Swaps in a nanobody against a Rokubacteria cupin domain

The target is a cupin type-2 domain-containing protein from unclassified Candidatus Rokubacteria: MKWQVGQVLKSIEHRGGRVSLHFRHRDLEVMVVEVEGGSSLVDPSLWGRSSWHLVLQGQAAFHLGNTRWELLPEESVTVDSSTPYTIVNLSPERLRLLSIVRGGSPEVEGR

The starting nanobody, with residues numbered sequentially along the chain, is: EVQLVESGGGVVQPGGSLRLSCVASRISFRLYVMAWYRQTPGNQRDWLATIPETGRGYYADSVKGRFTVSRDNAKNTVYLQMNSLRPEDTALYYCRDLVNQYWGQGTLVTVSS

In silico complex, binder last:
């Protein structure tokens, strides 16, 4: 089945960005995260979940406590922590990330 | 609570230059990825420029070539150098901490003949 741009399961608007859910199976979610030029995104629902983020467009900075990563298109980062983090758009164009998010379930914490 | 404090606003003639500064109210608070915005009455705040800790500036098309963002990490200060100012640049200018999502109070820039 083909999913076109704009066909999403749900979308959450944030100040400066949007998180669109494209696919869900069990505890696995595939999202597109968008951040406007010169803005940043904080989405607490992502914290405590394992995630992988690939830059599709724009330039990103991920800030997790004292750790930071700057990402160009086709670069990615893994976040496997409950540490709060901010996604910053370093570019004038809209930042777009392909984000794969998993878990955050009590069973992962209970191991 | 940390406040961001902008300074350097004022009245300048068209074609003139002005340098804005942004500092944190507490000396121990480090500035990370910082941005400059401006706002005219009745409009949304417009993004102008962003500077991460590395010091590489990123710019909106509307100000590219006229404005330069810079920083002095030893002074924990971020700057916006504005050149070739136009009446359309008249606005309240804000700095913002994009990591912690704090806003400054704003400094007024008026460009008039």
């Amino acid at each position: 089945m083909k999913w076109q741009v704009g066909q999403v399961l749900k979308s959450i608007e944030h100040r400066g960005g949007r998180v669109s859910l494209h696919f869900r199976h069990r505890d696995l979610e595939v999202m597109v995260v968008e951040v406007e030029g010169g803005s940043s995104l904080v989405d607490p629902s992502l914290w405590g979940r394992s995630s992988w983020h690939l830059v599709l467009q724009g330039q990103a900075a991920f800030h997790l406590g004292n750790t930071r990563w700057e990402l160009l298109p086709e670069e990615s980062v893994t976040v496997d922590s409950s540490t709060p983090y901010t996604i910053v758009n370093l570019s004038p164009e809209r930042l777009r990330l392909l984000s794969i998010v998993r878990g955050g379930s009590p069973e992962v914490e209970g191991r | 609570e940390v406040q961001l404090v902008e300074s350097g606003g004022g009245v300048v003639q068209p074609g003139g230059s002005l340098r804005l500064s942004c500092v944190a109210s507490r000396i121990s608070f480090r500035l990370y990825v910082m941005a400059w915005y401006r706002q005219t009455p009745g409009n949304q705040r417009d993004w102008l420029a962003t500077i991460p800790e590395t010091g590489r500036g990123y710019y909106a098309d509307s100000v590219k070539g006229r404005f330069t963002v810079s920083r002095d990490n030893a002074k924990n200060t971020v700057y916006l150098q504005m050149n070739s100012l136009r009446p359309e640049d008249t606005a309240l200018y804000y700095c913002r901490d994009l990591v912690n999502q704090y806003w400054g109070q704003g400094t007024l820039v008026t460009v008039s003949s």

All structures and binding effects described here are computed, and nothing has been measured.

The starting design serves as the reference, and the first variant swaps its CDR2 residue Thr50 to Asp. The threonine only grazes the target's Gly38 and Leu90. Predicted affinity decreases sharply, and the complex has no reliable placement. A carboxylate between a glycine and a leucine would probably lose water without gaining a charged partner.

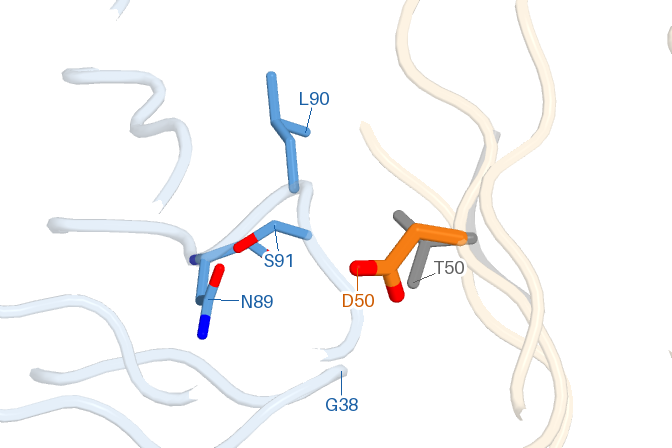
Thr50 to Asp, overlaid on the reference pose near Gly38 and Leu90, with the old side chain gray, the new one orange and target residues blue. Only one of the repeated predictions is pictured each time, with dashes for its possible hydrogen bonds; the text follows the consensus of the predictions, so the two can differ.

In CDR1, Val33 to Ala trims a side chain that rests against the target's His63 and Val88. The result is a large decrease in predicted affinity, with no dependable pose. Alanine is likely too short to fill the space against these two strand residues.

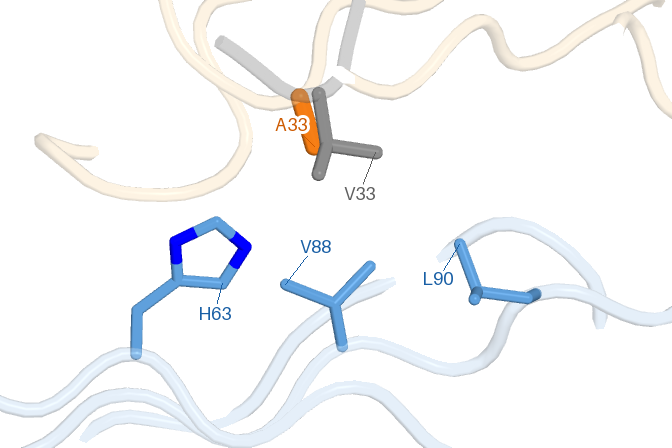
Val33 to Ala, with the target's His63, Val88 and Leu90.

Leu31 to Ile alters a CDR1 residue that has no lasting contact with the target. Predicted affinity is essentially unchanged, and the reference stays. Isoleucine makes no stable contact either, which presumably explains the tolerance.

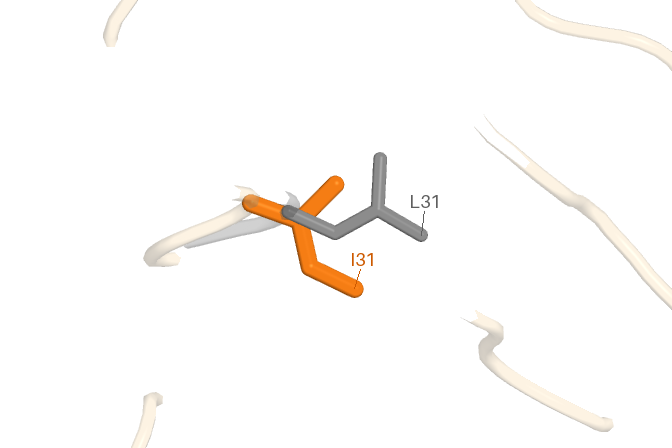
Leu31 to Ile, with no target residue near enough to draw.

Thr54 to Asp changes a CDR2 residue that brushes the target's Glu70. Predicted affinity decreases steeply, leaving the binding mode uncertain. Repulsion is the natural inference, since the new acid would sit near Glu70 and next to the binder's own Glu53.

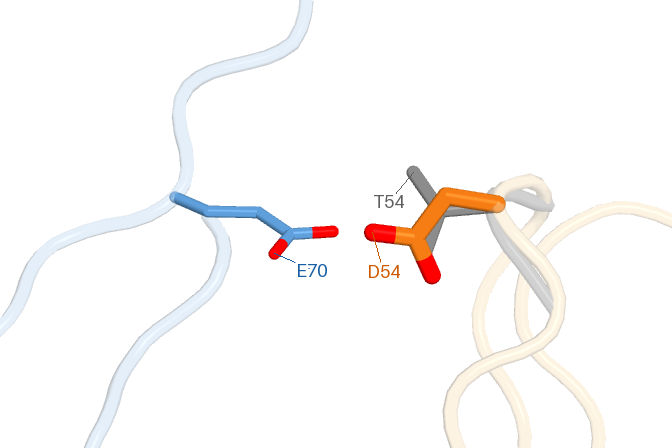
Thr54 to Asp, overlaid on the reference pose beside the target's Glu70.

One variant combines Leu31 to Ile with two CDR2 swaps, Pro52 to His and Tyr58 to Val. Leu31 is clear of the target, Pro52 skims its Glu70 and Leu90, and Tyr58 lies against Leu90. Predicted affinity increases, and all three swaps enter the reference.

His52 hydrogen bonds to the target's Glu70 and presses against Glu70 and Leu90, while Val58 meets Ser91 and Pro92. The binder's Val33 trades His63 for Leu90, and its Arg30 comes near the like-charged target Arg68. Ile31 still has no steady contact and was neutral alone, so the CDR2 pair probably accounts for the gain, though their shares cannot be separated.

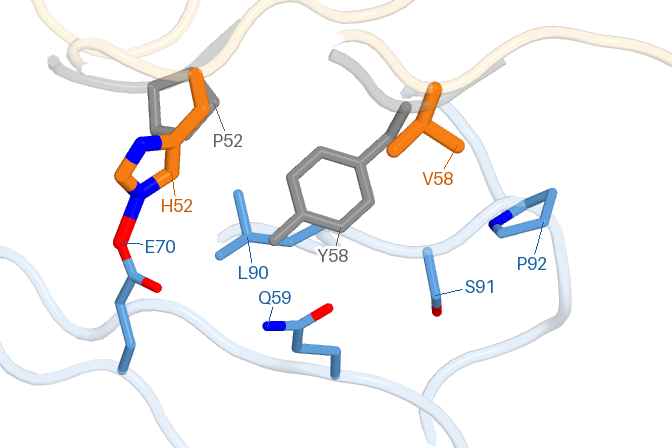
Pro52 to His and Tyr58 to Val, with the target's Glu70, Leu90, Ser91 and Pro92.

In CDR3, Val99 to Pro replaces a residue that leans on the target's His63 and makes a backbone hydrogen bond to Thr86. Again predicted affinity increases, and this variant becomes the reference.

Proline keeps both contacts and adds the target's Val88. The binder's Tyr37 gains a hydrogen bond to Ser39, and its Gln101 one to the Ser40 backbone. Binder Arg30 is no longer close to Arg68, although Val33 loses the target's Val88 and Val58 loses Ser91. The proline ring may hold CDR3 in a shape that suits this surface.

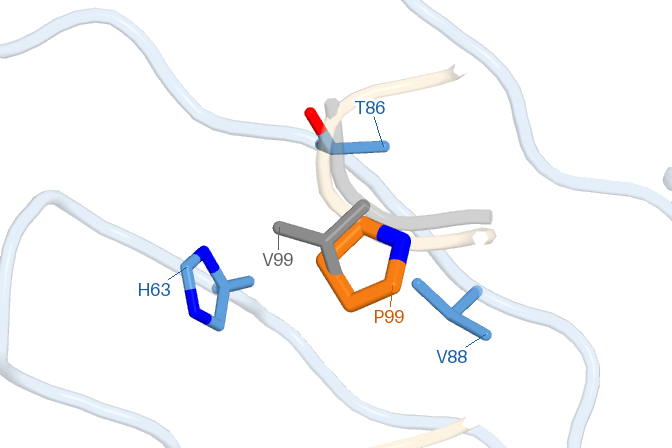
Val99 to Pro, with the target's His63, Thr86 and Val88.

Arg30 to Ser removes a CDR1 charge that now has no persistent partner on the target. Predicted affinity holds roughly level, so Arg30 remains. Serine also stays out of the interface, and with the arginine already away from the target's Arg68 there is probably little repulsion to relieve.

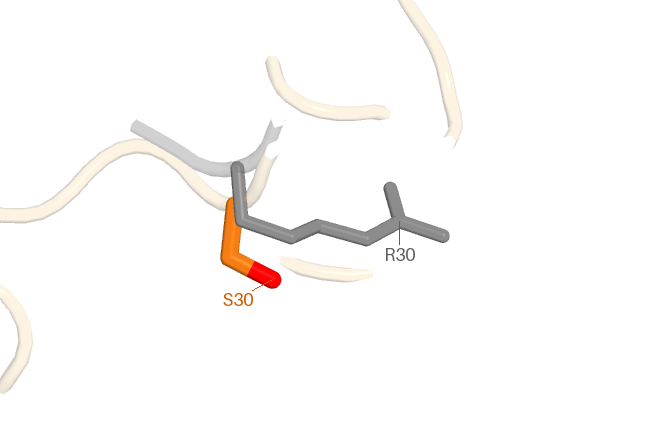
Arg30 to Ser, with no target residue close enough to show.

Tyr32 to His, Val58 to Ile and Leu98 to Val together touch all three CDRs. In the reference, Tyr32 lies across the target's Ala61, His63 and Arg68 and hydrogen bonds to Glu70, and Val58 contacts Pro92. Leu98 nestles against Gly38, Ser39 and Val88, with a backbone hydrogen bond to Ser40. Predicted affinity decreases greatly, and no trustworthy pose emerges. Shortening two well-engaged side chains could explain this, but no swap is isolated.

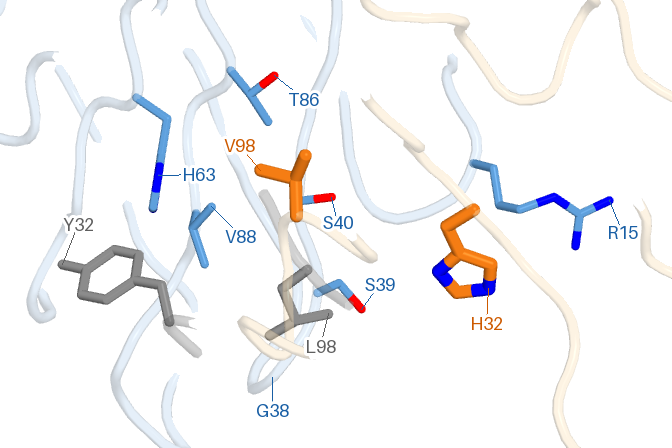
Leu98 to Val and Tyr32 to His, with target residues including Gly38, Ser39, His63 and Val88.

Another variant makes Tyr32 to Lys, Val58 to Tyr and Pro99 to Val. The outgoing residues cover the target's patch around His63, its Pro92, and its His63, Thr86 and Val88, respectively. There is a steep decrease in predicted affinity, and the placement is unresolved. Two swaps restore starting residues and may undo earlier gains, while lysine would replace an aromatic ring with a positive charge near the target's Arg68.

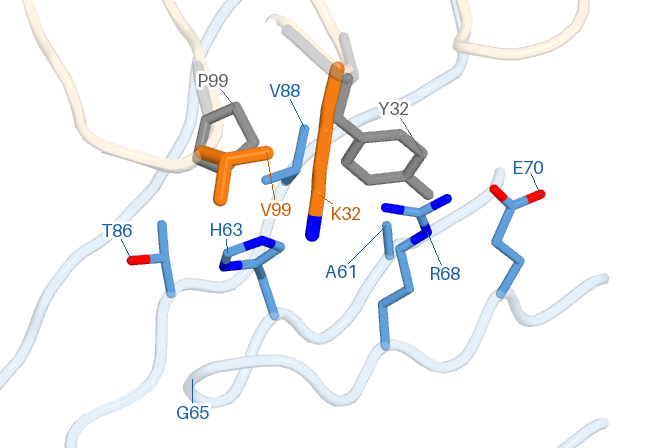
Pro99 to Val and Tyr32 to Lys, overlaid on the reference pose near the target's His63, Arg68, Thr86 and Val88.

Tyr32 to Gln, on its own, replaces the residue spanning the target's Ala61, His63, Arg68 and Glu70. Predicted affinity decreases by a wide margin. Glutamine touches and hydrogen bonds to His63 but misses the other three, and the binder's Tyr37 loses its bond to Ser39. This site seems to need tyrosine's broad ring and distant hydroxyl, which would also fit the histidine and lysine variants.

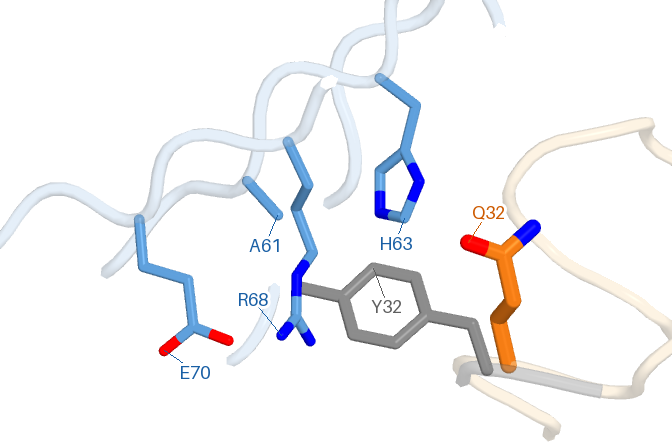
Tyr32 to Gln, with the target's Ala61, His63, Arg68 and Glu70.

Val33 to Trp, His52 to Phe and Glu53 to Met are made together. Val33 and His52 both contact the target's Leu90, and His52 bonds to Glu70. Glu53 forms a salt bridge with the target's Arg68, despite lying near Glu70. Predicted affinity shows a large decrease, without a credible pose. The new side chains can make neither polar link, and tryptophan may be too bulky, so several causes are possible.

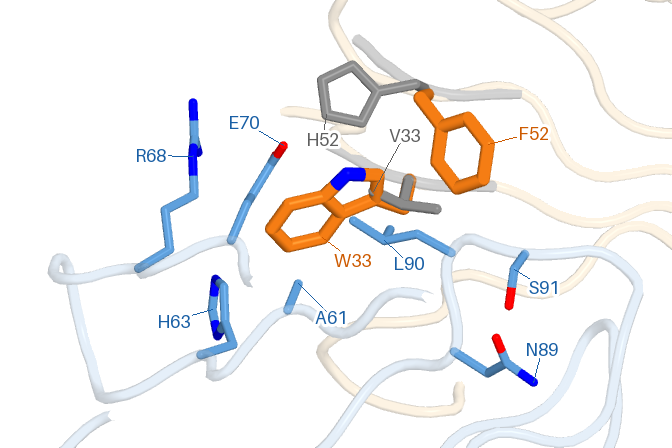
Val33 to Trp and His52 to Phe, overlaid on the reference pose near the target's His63, Glu70 and Leu90.

Within CDR2, a variant combines His52 to Lys, Val58 to Gly and Tyr59 to Leu. His52 engages the target's Glu70 and Leu90, Val58 sits against Pro92, and Tyr59 just reaches that proline. Predicted affinity decreases heavily, and the modelled orientation is unreliable. Lysine could in principle pair with Glu70, but it lacks histidine's flat ring, and glycine leaves no side chain for Pro92. Any of the three swaps may contribute.

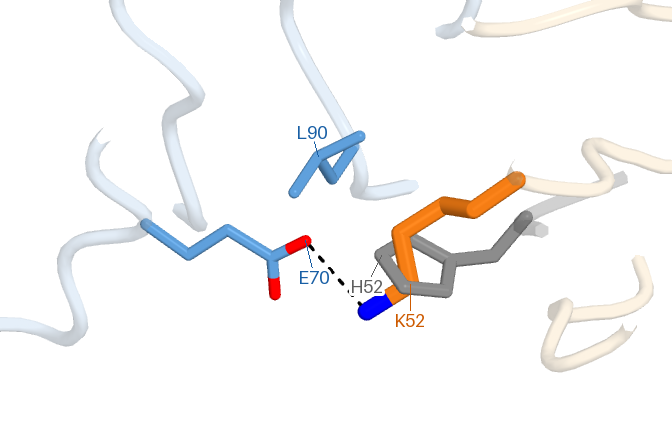
His52 to Lys, with the target's Glu70 and Leu90.

Tyr32 to Gln returns alongside His52 to Phe and Glu53 to Tyr. The first two original residues hydrogen bond to the target's Glu70, and the third pairs with Arg68. A large decrease in predicted affinity follows, with no settled pose. Gln32 was already very costly alone, so this says little about the two new aromatics.

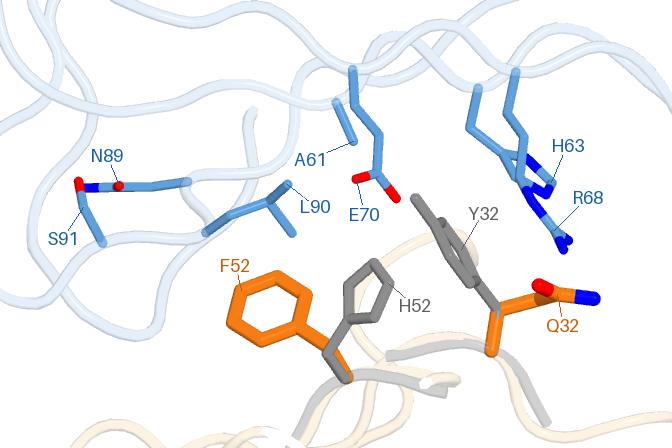
His52 to Phe and Tyr32 to Gln, overlaid on the reference pose near the target's His63, Arg68, Glu70 and Leu90.

Ala35 to Pro in CDR1 comes with Glu53 to Asp and Leu98 to Ser. Ala35 lightly touches the target's Gly38, Glu53 pairs with Arg68, and Leu98 fits between the Gly38 loop and Val88. Predicted affinity decreases drastically, and the geometry is left in doubt. Proline could distort the binder's backbone, aspartate may fall short of Arg68, and serine gives up nonpolar bulk. These effects cannot be told apart here.

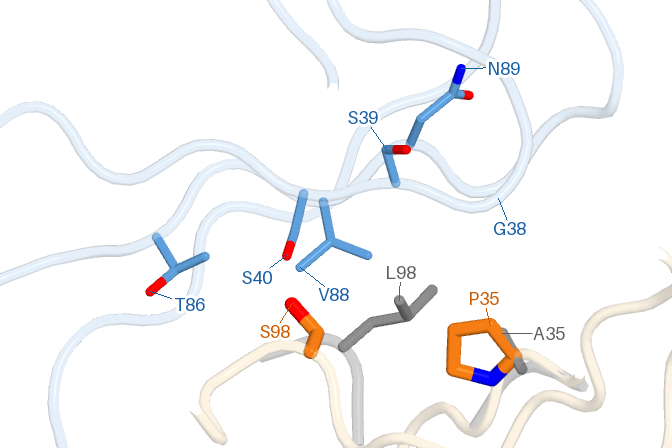
Leu98 to Ser and Ala35 to Pro, overlaid on the reference pose near the target's Gly38, Ser39, Ser40 and Val88.

Asn100 to Thr changes a CDR3 residue in marginal contact with the target's His63. Predicted affinity increases, and Thr100 is carried into the reference. Threonine has no steady contact with the target, and the binder's Pro99 loses its contact with Val88, so the contacts do not explain the gain. An effect on loop shape is one possibility.

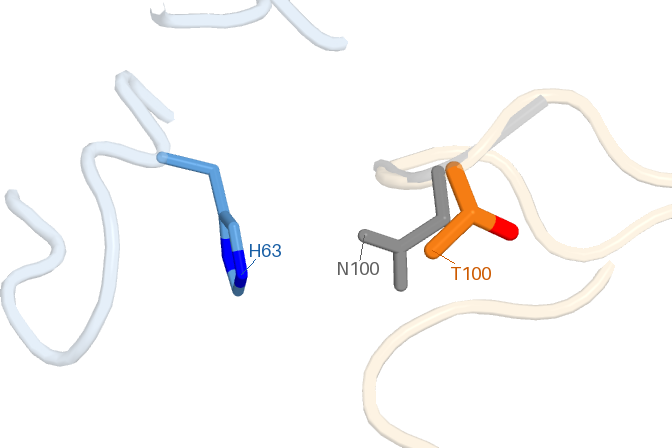
Asn100 to Thr, with the target's His63.

Tyr32 to Arg, Val33 to Ile and Leu98 to Thr form the next variant. Tyr32 covers the target's patch from Ala61 to Glu70, Val33 touches Leu90, and Leu98 contacts Val88 and the Gly38 loop. The decrease in predicted affinity is large, and no pose is convincing. Arginine would bring a like charge toward the target's Arg68, and threonine offers less nonpolar surface than leucine. The milder Ile33 cannot be judged in this company.

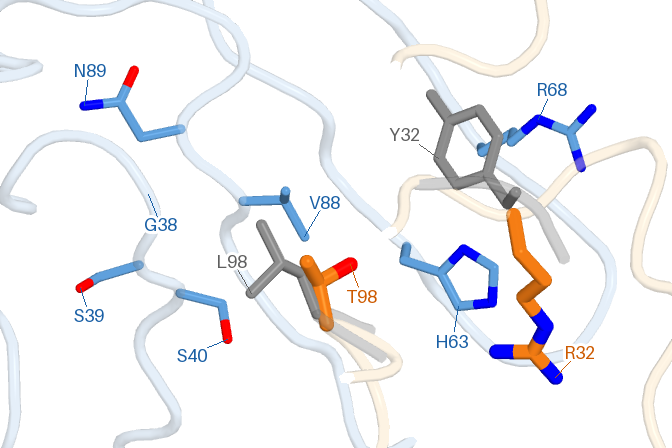
Leu98 to Thr and Tyr32 to Arg, overlaid on the reference pose near the target's Gly38, His63, Arg68 and Val88.

Pro99 to Gln replaces the ring that sits against the target's His63, at a position whose backbone bonds to Thr86. Predicted affinity decreases sharply, and the binder has no well-defined placement. Since valine served in the starting design and proline improved on it, a compact nonpolar residue probably fits here better than a long, flexible, polar one.

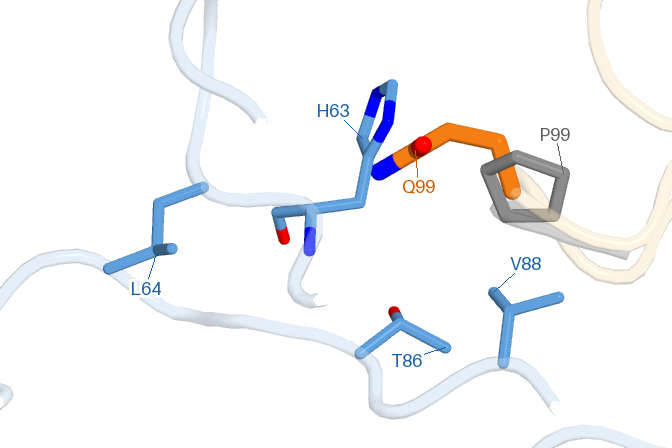
Pro99 to Gln, overlaid on the reference pose near the target's His63, Thr86 and Val88.

Glu53 to Arg reverses the charge of the residue that pairs with the target's Arg68 and lies near Glu70. Predicted affinity decreases severely, with no reliable pose. The swap likely turns a salt bridge into repulsion, and any attraction to Glu70 appears insufficient to compensate.

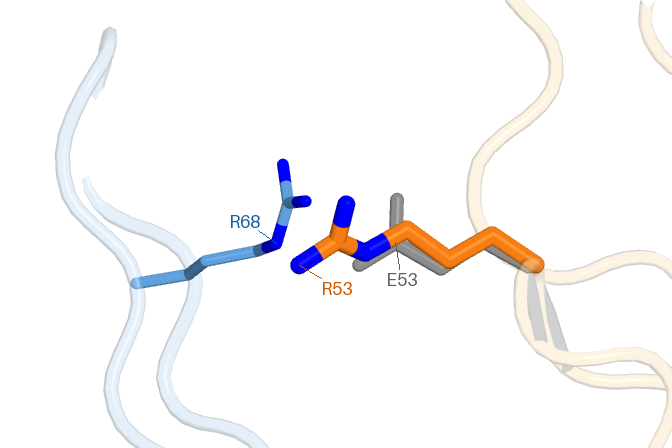
Glu53 to Arg, overlaid on the reference pose beside the target's Arg68.

Ala35 to Val, Glu53 to Leu and Pro99 to Ala alter a slight contact with the target's Gly38, the salt bridge to Arg68, and the contact with His63, respectively. Predicted affinity decreases a great deal, and the arrangement is again uncertain. Losing the salt bridge is a plausible cause, but so are crowding by valine and loss of the proline ring.

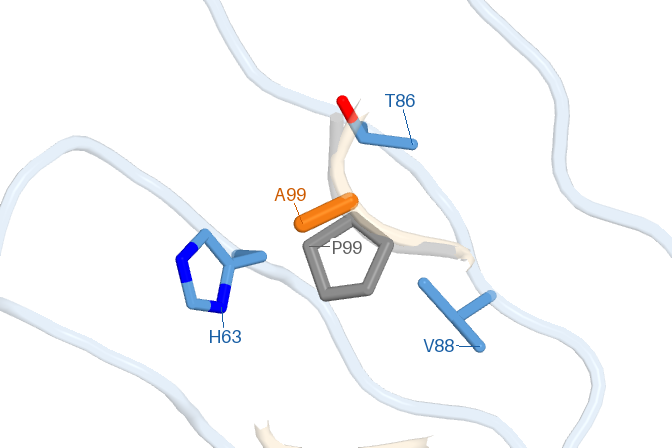
Pro99 to Ala, overlaid on the reference pose near the target's His63, Thr86 and Val88.

The best design overall carries Leu31 to Ile, Pro52 to His, Tyr58 to Val, Val99 to Pro and Asn100 to Thr. It shows a large increase in predicted affinity over the start, and its interface is modelled with confidence.

Its sequence is: EVQLVESGGGVVQPGGSLRLSCVASRISFRIYVMAWYRQTPGNQRDWLATIHETGRGVYADSVKGRFTVSRDNAKNTVYLQMNSLRPEDTALYYCRDLPTQYWGQGTLVTVSS

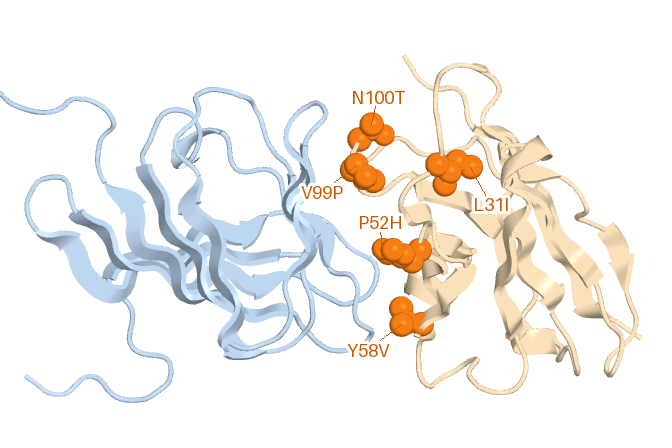
The final complex, with the target pale blue, the binder pale orange and side chains that differ from the start as orange spheres.

On the target's strands, the predictions favor a tyrosine at binder position 32 to cover Ala61, His63 and Arg68 and bond to Glu70, and a glutamate at 53 to pair with Arg68. A compact nonpolar residue at 99, preferably proline, meets His63 while its backbone bonds to Thr86. Histidine at 52 bridges the target's Glu70 and Leu90, and valine at 58 meets Pro92, though these two were adopted together. Valine at 33 also supports the contact with Leu90.

The target's loop from Gly37 to Ser40 is held by the binder's Leu98, Gln101 and framework residues Tyr37 and Trp47, through nonpolar contact and hydrogen bonds, several involving backbone. Leu98 was changed only in combinations and the other three never, so their importance is inferred from the structure. Threonine is favored over asparagine at 100 for unclear reasons, and positions 30 and 31 tolerate the swaps tried.

The predictions argue against aspartate at binder positions 50 or 54, a positive charge at 53, shrinking Val33, giving up the ring of Tyr32, and a long polar side chain at 99.